Scientist: The target is a peptidase M10 metallopeptidase domain-containing protein from Bacillales.

Target sequence: MQVSLHDRHPRTRIPSGNYINAQMWYSKNADTGGTGHTRITQYMREAESIFLSCDRSFSIRNVWAYPSGEDSYATLDTRLIAENIDVNDLSQDVFNVFDTIKRNFAEINVLVCFVEGRFFIKNGNPSNVVARAEPLGDDNYIVLISEKAEPLLLAHELGHVLNFSNQSGRADDPDPFPNDPDHNANRDNLMFPTPTGTNITPQQCNQFFNSKIIL

Starting minibinder: EPVVKRGNGEALMSLEQLQADLKALQDELKNDRDLMTPEEVAEVERMIATMKQMIASAKAELAAQ

In silico complex, binder last:
């Protein structure tokens, strides 16, 4: 049952519990088969469920969504293709999309971009990267998700976002690999570099939920 | 004031899954070549070459851990 009034405002209602201000976005042609709402909803709900294992919660707020309470996404005219995006040298088109959205919705901290293609470029070469979180400064982040990324990868990338420290400029995991400080060394852990599990330790939970973007 | 970007928050497809995908492509080429156009064969061959490069890079990163 739809209880909301028709609302022409571009902003969704503020959740009653803890939340992060985000926006889900498909780049041009990235929503193959027209299942965009279903995919976005699955990724968001899985991420919320995974972090609930910390006995704390936040909802992912799409700042720009329909009043009916459905998750939504915005499709812009910019085509982003994973095989054309170097994760260590992001294209100006990515930053321009973020700037455009941020100017209209200043409260957004996390822009989640679902892009066309399967594997990102790394240092000019094909790579096995399927998702990426990029800090932009001032508690702003872009998350890139390819067609190959499984739903749990949104939670994984949000883990990088929630771990990010403006002080250090790093998103250190509390129990990392020696030469990969952003990733947990336990293969069952959400923050393992090729994650298939969703385990989160109490120390990770404390660090995630200390993030200032959880309102 | 801008924060210097040092984090590289990424998620990777596993070496095991990459190797399985490569084998599937190689099997397709081996078993179905006679049913494919020259253009389709060339595309599968390009995909195989790219996946071999990705696998080599992934092995090198794993060995450096």
């Amino acid at each position: 049952m739809q209880v909301s009034l028709h609302d022409r405002h571009p902003r969704t209602r503020i959740p009653s519990g803890n939340y992060i201000n985000a926006q889900m976005w498909y780049s041009k042609n990235a929503d193959t088969g027209g299942t965009g709402h279903t995919r976005i909803t699955q990724y968001m709900r899985e991420a919320e469920s995974i972090f609930l294992s910390c006995d704390r919660s936040f909802s992912i707020r799409n700042v720009w969504a329909y009043p009916s309470g459905e998750d939504s996404y915005a499709t812009l005219d910019t085509r982003l293709i994973a095989e054309n995006i170097d994760v260590n040298d992001l294209s100006q088109d990515v930053f321009n999309v973020f700037d455009t959205i941020k100017r209209n919705f200043a409260e957004i901290n996390v822009l989640v971009c679902f892009v066309e293609g399967r594997f990102f470029i790394k240092n000019g070469n094909p790579s096995n990267v399927v998702a990426r979180a990029e800090p932009l400064g001032d508690d702003n982040y872009i998350v890139l998700i390819s067609e190959k990324a499984e739903p749990l990868l949104l939670a994984h990338e949000l883990g990088h976002v929630l771990n990010f420290s403006n002080q250090s400029g790093r998103a250190d995991d509390p129990d990392p690999f020696p030469n990969d400080p952003d990733h947990n060394a336990n293969r069952d852990n959400l923050m393992f570099p090729t994650p298939t599990g969703t385990n989160i330790t109490p120390q990770q939970c404390n660090q995630f939920f200390n993030s200032k973007i959880i309102l | 004031e801008p924060v210097v970007k040092r984090g590289n928050g990424e998620a990777l497809m596993s070496l095991e899954q990459l190797q399985a995908d490569l084998k599937a492509l190689q099997d397709e080429l081996k078993n179905d070549r006679d049913l494919m156009t020259p253009e389709e064969v060339a595309e599968v061959e390009r995909m195989i070459a790219t996946m071999k490069q990705m696998i080599a890079s992934a092995k090198a990163e794993l060995a450096a851990q």

Colleague: All structures and binding outcomes here are predictions, with no affinity measurements behind them.

Scientist: What does V3→W do to the binder?

Colleague: V3 sits in a loop and has no stable contact with the target. With tryptophan, computed binding is about the same, so the starting design remains the parent. The larger ring finds no lasting partner either, and the salt bridge from binder K5 to target E134 disappears.

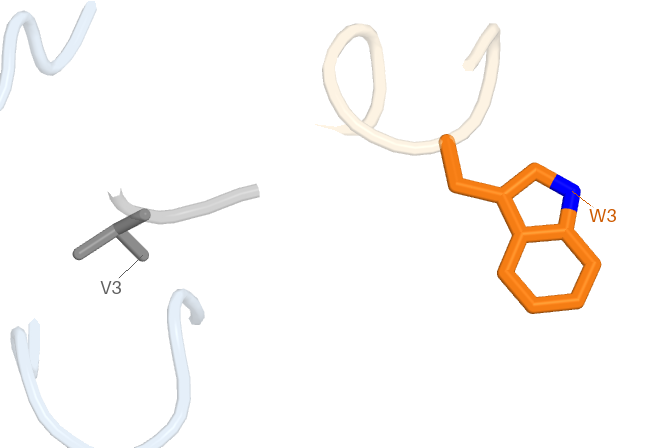
V3→W with the old binder overlaid on the new pose, the old side chain gray and the new one orange; target residues, blue in close-ups, are too distant to appear. These views use one predicted model apiece and draw its polar contacts as dashes; the discussion ignores those that don't recur across predictions.

Scientist: What about M13→H?

Colleague: This loop methionine rests against target F119 and K148, with backbone hydrogen bonds to N128. The variant comes out level in the prediction and is not kept. Histidine preserves those contacts, reaches target V130 and hydrogen bonds to the K148 backbone. Elsewhere, the binder's first helix gains packing while its K5 and Q53 lose contacts, so the changes may offset each other.

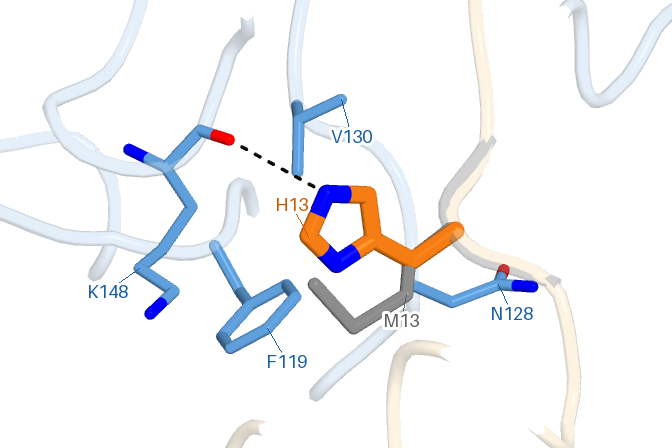
M13→H with target F119, N128, V130 and K148.

Scientist: And if loop residue K5 loses its charge, with K5→L?

Colleague: In the parent, that lysine pairs with target E134. Predicted affinity hardly moves, and the parent stays. Leucine cannot form the salt bridge and makes no steady contact in its place, which suggests the pairing contributes little.

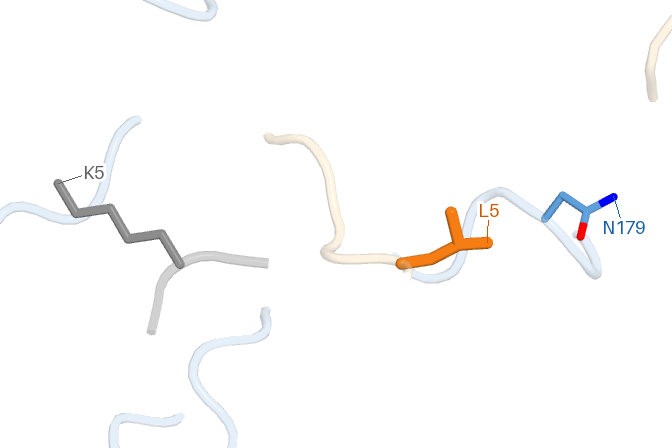
K5→L near target N179, with the old binder overlaid on the new pose.

Scientist: How does K5→I compare with the parent?

Colleague: It replaces the same partner of target E134, and the model finds binding about equally likely, so lysine is retained. Isoleucine has no consistent target contact, although the backbone of binder E10 gains a hydrogen bond to target H160. Neither hydrophobic replacement seems to find anything useful to pack against.

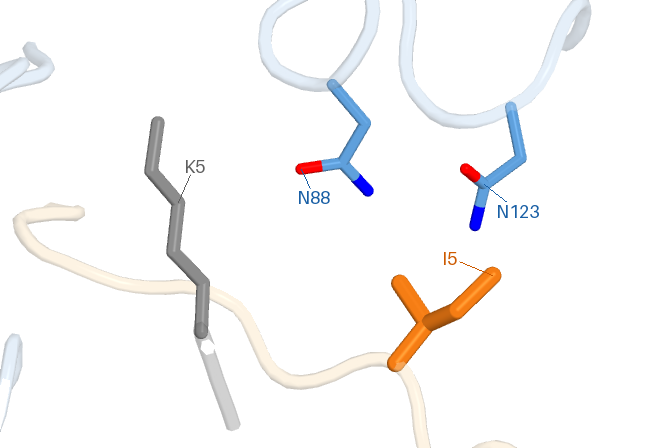
K5→I near target N88 and N123, with the old binder overlaid on the new pose.

Scientist: What happens with the charge reversal E61→K?

Colleague: E61, in the binder's second helix, forms a salt bridge with target K122. Computed binding is essentially unchanged, and the mutation is left out. The new lysine has no stable target partner. Perhaps water competes well for these charges, making the original pair worth little.

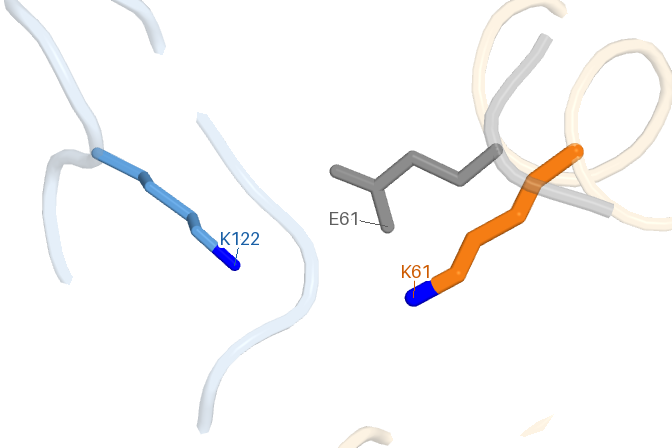
E61→K with target K122.

Scientist: What does R6→A do?

Colleague: R6 is a loop residue with no steady hold on the target. This variant comes out ahead in the prediction and becomes the parent. A6 makes a backbone hydrogen bond to target D180, and its neighbors shift: binder E1 pairs with target R187, binder V3 meets target F177, and the binder G9 backbone bonds to target D182. The binder gives up K5's salt bridge and L12's packing against target P193. Removing the long arginine may let the loop settle closer to the surface.

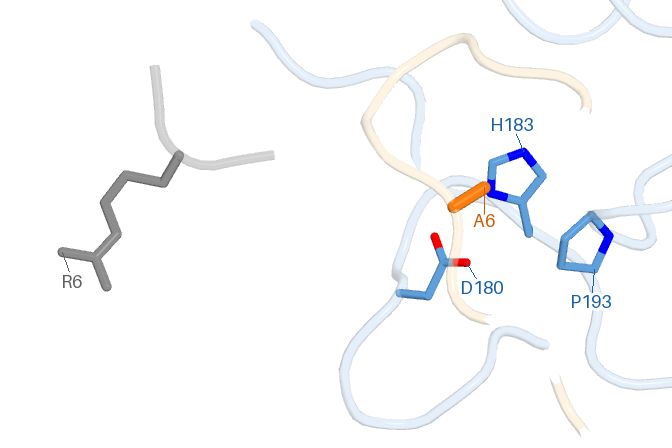
R6→A with target D180, H183 and P193, the old binder overlaid on the new pose.

Scientist: How about M47→R/M54→I, both in the second helix?

Colleague: M47 only grazes target R118, while M54 lies against target F119, P126 and S127. Together the mutations are expected to enhance affinity, and both are carried forward. I54 keeps the methionine's partners and adds target N128. R47 packs against target R118 despite their like charges. Binder M51 now reaches target F119, while binder T50 leaves target P126. The more rigid isoleucine may fit this patch better, but neither mutation can be credited alone.

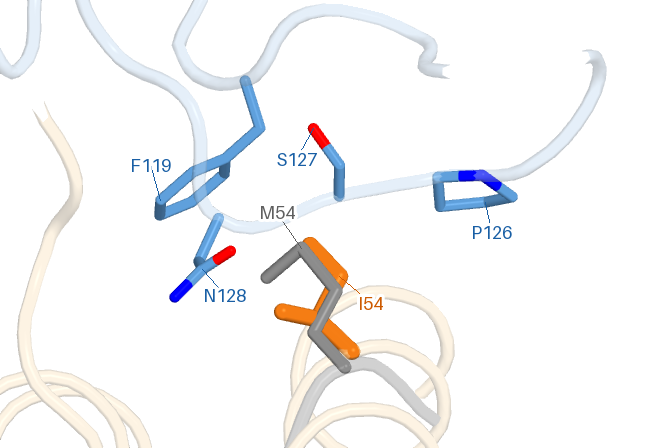
M54→I with target F119, P126, S127 and N128.

Scientist: What comes of S14→Y?

Colleague: S14, in the loop after the binder's strand, touches target T194. Computed binding goes down, so serine stays. Tyrosine contacts both T194 and T196 on the target, so lost packing does not explain the result. A bulky ring may simply suit this loop less well.

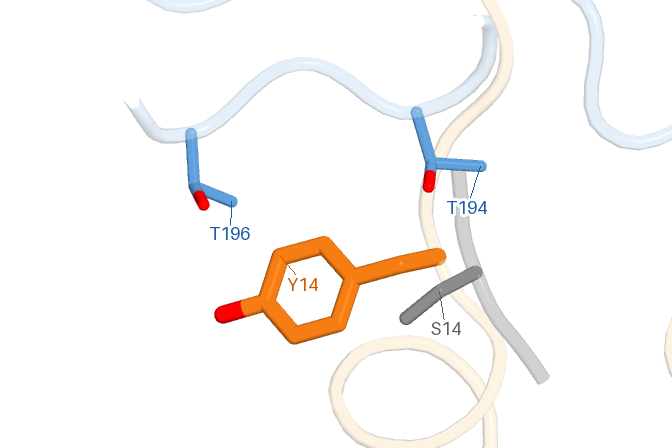
S14→Y with target T194 and T196.

Scientist: And the pair L12→Y/D21→Y?

Colleague: L12, in the strand, lies against target N128 and V129 and shares a backbone hydrogen bond with P193. D21, in the first helix, pairs with target K148. The variant falls far behind in the prediction and is dropped. Y12 keeps the leucine's contacts, packs against target P193 and hydrogen bonds to K122. Y21 trades the salt bridge for packing against target R118 and F119. Binder V3, K5 and E10 all lose some packing. The missing charge or a disturbed strand could be responsible, but the effects cannot be separated.

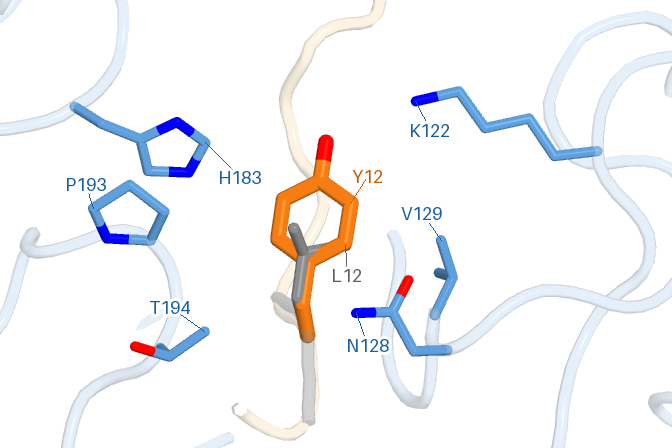
L12→Y with target K122, N128, V129, H183, P193 and T194.

Scientist: What about S14→V?

Colleague: This again replaces the serine beside target T194. The variant is far less likely to bind, by the model, and the parent stands. No reliable bound arrangement emerges, so contacts cannot tell us why. Taken with the tyrosine result, it suggests a preference for a small polar residue, possibly to preserve the loop's shape.

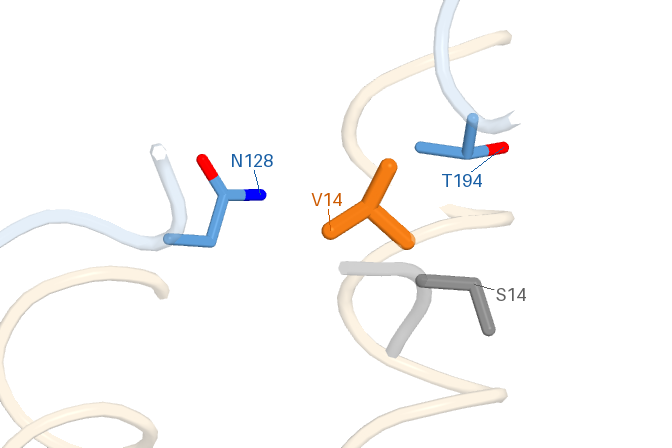
S14→V with target N128 and T194.

Scientist: How does L12→S/E43→W fare?

Colleague: L12 packs against target N128 and V129, while E43, in the second helix, just brushes target R118. Computed binding drops sharply, and neither mutation is kept. S12 retains the backbone bond to target P193 and the contact with N128 but loses V129. W43 finds no steady partner. Losing leucine's hydrophobic packing is a plausible cause, though the tryptophan may also contribute.

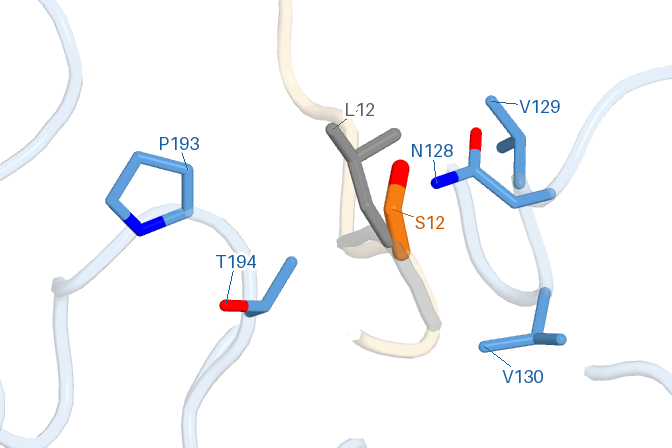
L12→S with target N128, V129, V130, P193 and T194.

Scientist: What is the effect of A11→M/E43→D?

Colleague: A11, in the strand, touches target L153, and its backbone hydrogen bonds to V130, A131 and E157. Binder E43 has only its glancing contact with target R118. The pair is expected to reduce affinity and is set aside. M11 extends to target H156, P193, T194 and P195 but loses the E157 bond, while D43 has no stable contact. Fitting in methionine may nudge the strand out of position, although an effect of D43 cannot be excluded.

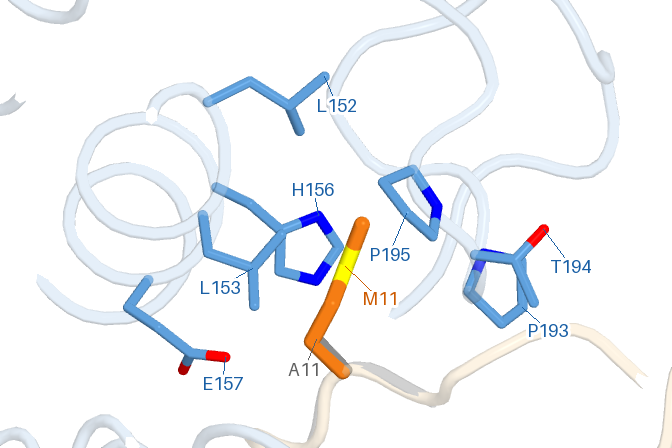
A11→M with target residues including L153, H156, E157 and P193.

Scientist: And M51→T, in the second helix?

Colleague: In the parent, M51 leans on target F119. Computed binding goes up, making this the new parent. Threonine only skims target R118 and F119, but binder D21 gains a salt bridge with that arginine. The shorter side chain may leave room for the charges to meet, which would make the benefit indirect.

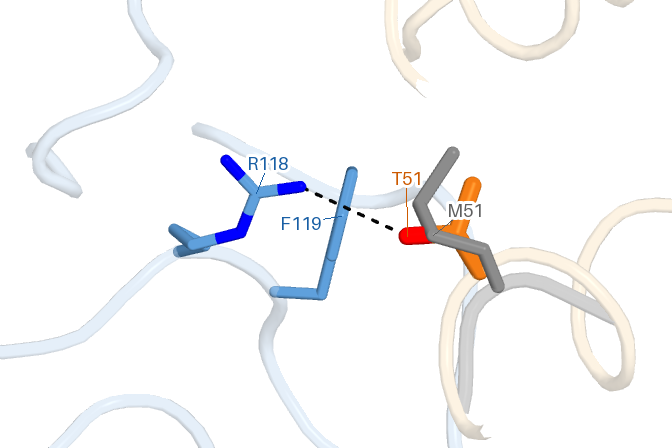
M51→T with target R118 and F119.

Scientist: What if two side chains are shortened, with E10→D/L18→V?

Colleague: E10, in the strand, forms a salt bridge with target K122, packs against K122 and V129, and makes backbone hydrogen bonds to H156 and H183. L18, in the first helix, rests on target F119 and N128. The variant comes out behind in the prediction and is not adopted. D10 pairs with both K122 and R132 on the target but no longer packs against the lysine, and V18 scarcely reaches the leucine's partners. Reduced packing at either position may outweigh the added salt bridge.

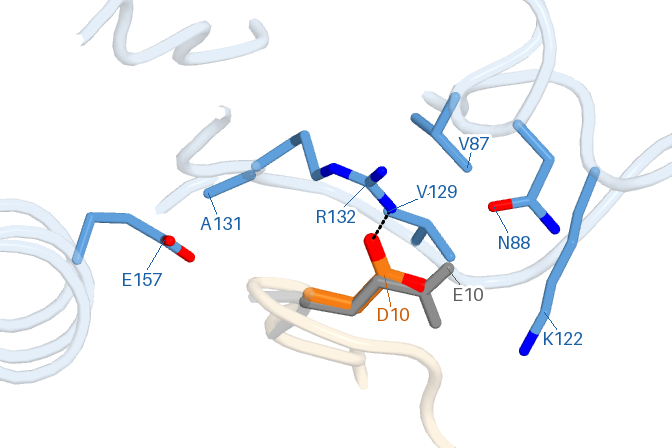
E10→D with target residues including K122, V129 and R132.

Scientist: What does E10→H do on its own?

Colleague: It replaces the glutamate that lies along target K122 and balances its charge. The model rates binding as less likely, so glutamate stays. Histidine keeps the backbone bonds and packs against target V129 and R132, but loses K122. Binder G9 and L12 gain contacts while E1 and V3 lose theirs. Both variants at this position are consistent with a need for glutamate's combination of charge and reach.

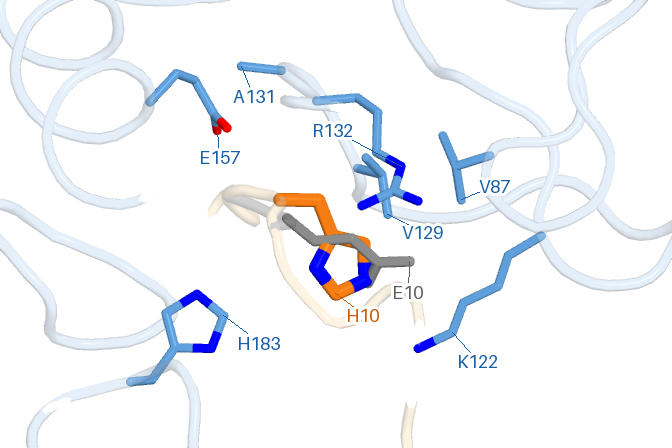
E10→H with target residues including K122, V129, R132 and H183.

Scientist: How about V3→L?

Colleague: In the current parent, this loop valine sits against target F192 and P193. Predicted affinity is much the same, and valine is retained. Leucine packs against target F177 instead, apparently exchanging one hydrophobic contact for a comparable one.

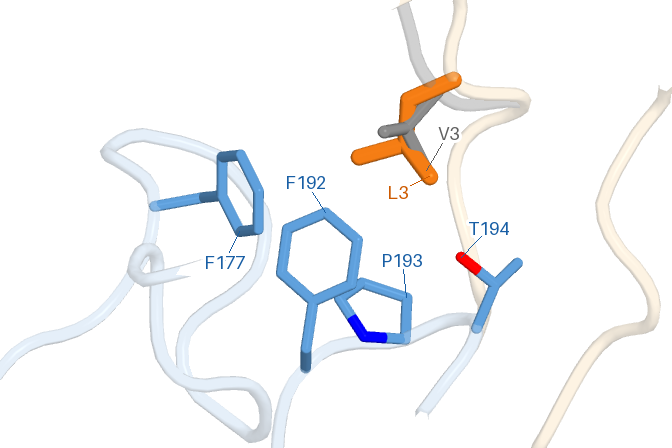
V3→L with target F177, F192, P193 and T194.

Scientist: And Q53→E?

Colleague: Q53, in the second helix, lies against target P126. The prediction puts the variant about even with the parent, which stays. Glutamate keeps that contact, probably because it resembles glutamine in shape. Binder E1 loses its salt bridge to target R187 at no evident cost.

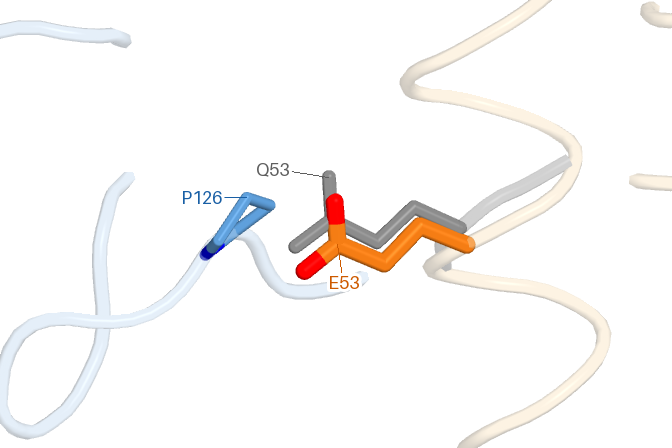
Q53→E with target P126.

Scientist: Which design is best overall?

Colleague: The one carrying R6→A/M47→R/M51→T/M54→I. It comes out far ahead of the start in the prediction, and its interface is modelled with confidence.

Its sequence is: EPVVKAGNGEALMSLEQLQADLKALQDELKNDRDLMTPEEVAEVERRIATTKQIIASAKAELAAQ

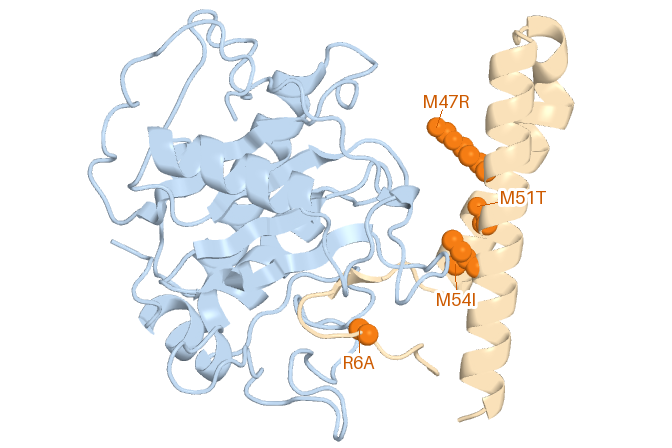
The final complex, with the target pale blue, the binder pale orange and side chains that differ from the start as orange spheres.

Scientist: So what does this target want from a binder?

Colleague: The predictions favor an extended segment, binder G9 to M13, held by backbone hydrogen bonds to target N128, V130, A131, A133 and P193. Along it, they favor glutamate at 10 to pair with target K122 and, judging from paired mutations, a small alanine at 11 beside target L153 and leucine at 12 against target V129. Position 13 accepts methionine or histidine, while 14 does best as serine.

The binder's helices cover the target's loop around F119 and P126. Here the favored arrangement has hydrophobic L18 and I54, the latter introduced together with R47, plus a short threonine at 51 and an acidic D21 that reaches target R118 and K148. In the binder's opening loop, alanine is preferred to arginine at 6. Positions 3, 5, 53 and 61 tolerate the replacements tried.

The predictions argue against tyrosine or valine at 14 and histidine at 10. With less certainty, they discourage enlarging binder A11, replacing L12 or D21, and shortening E10 or L18. Extra contacts alone are a poor guide, since several variants touch more of the target while their computed binding goes down.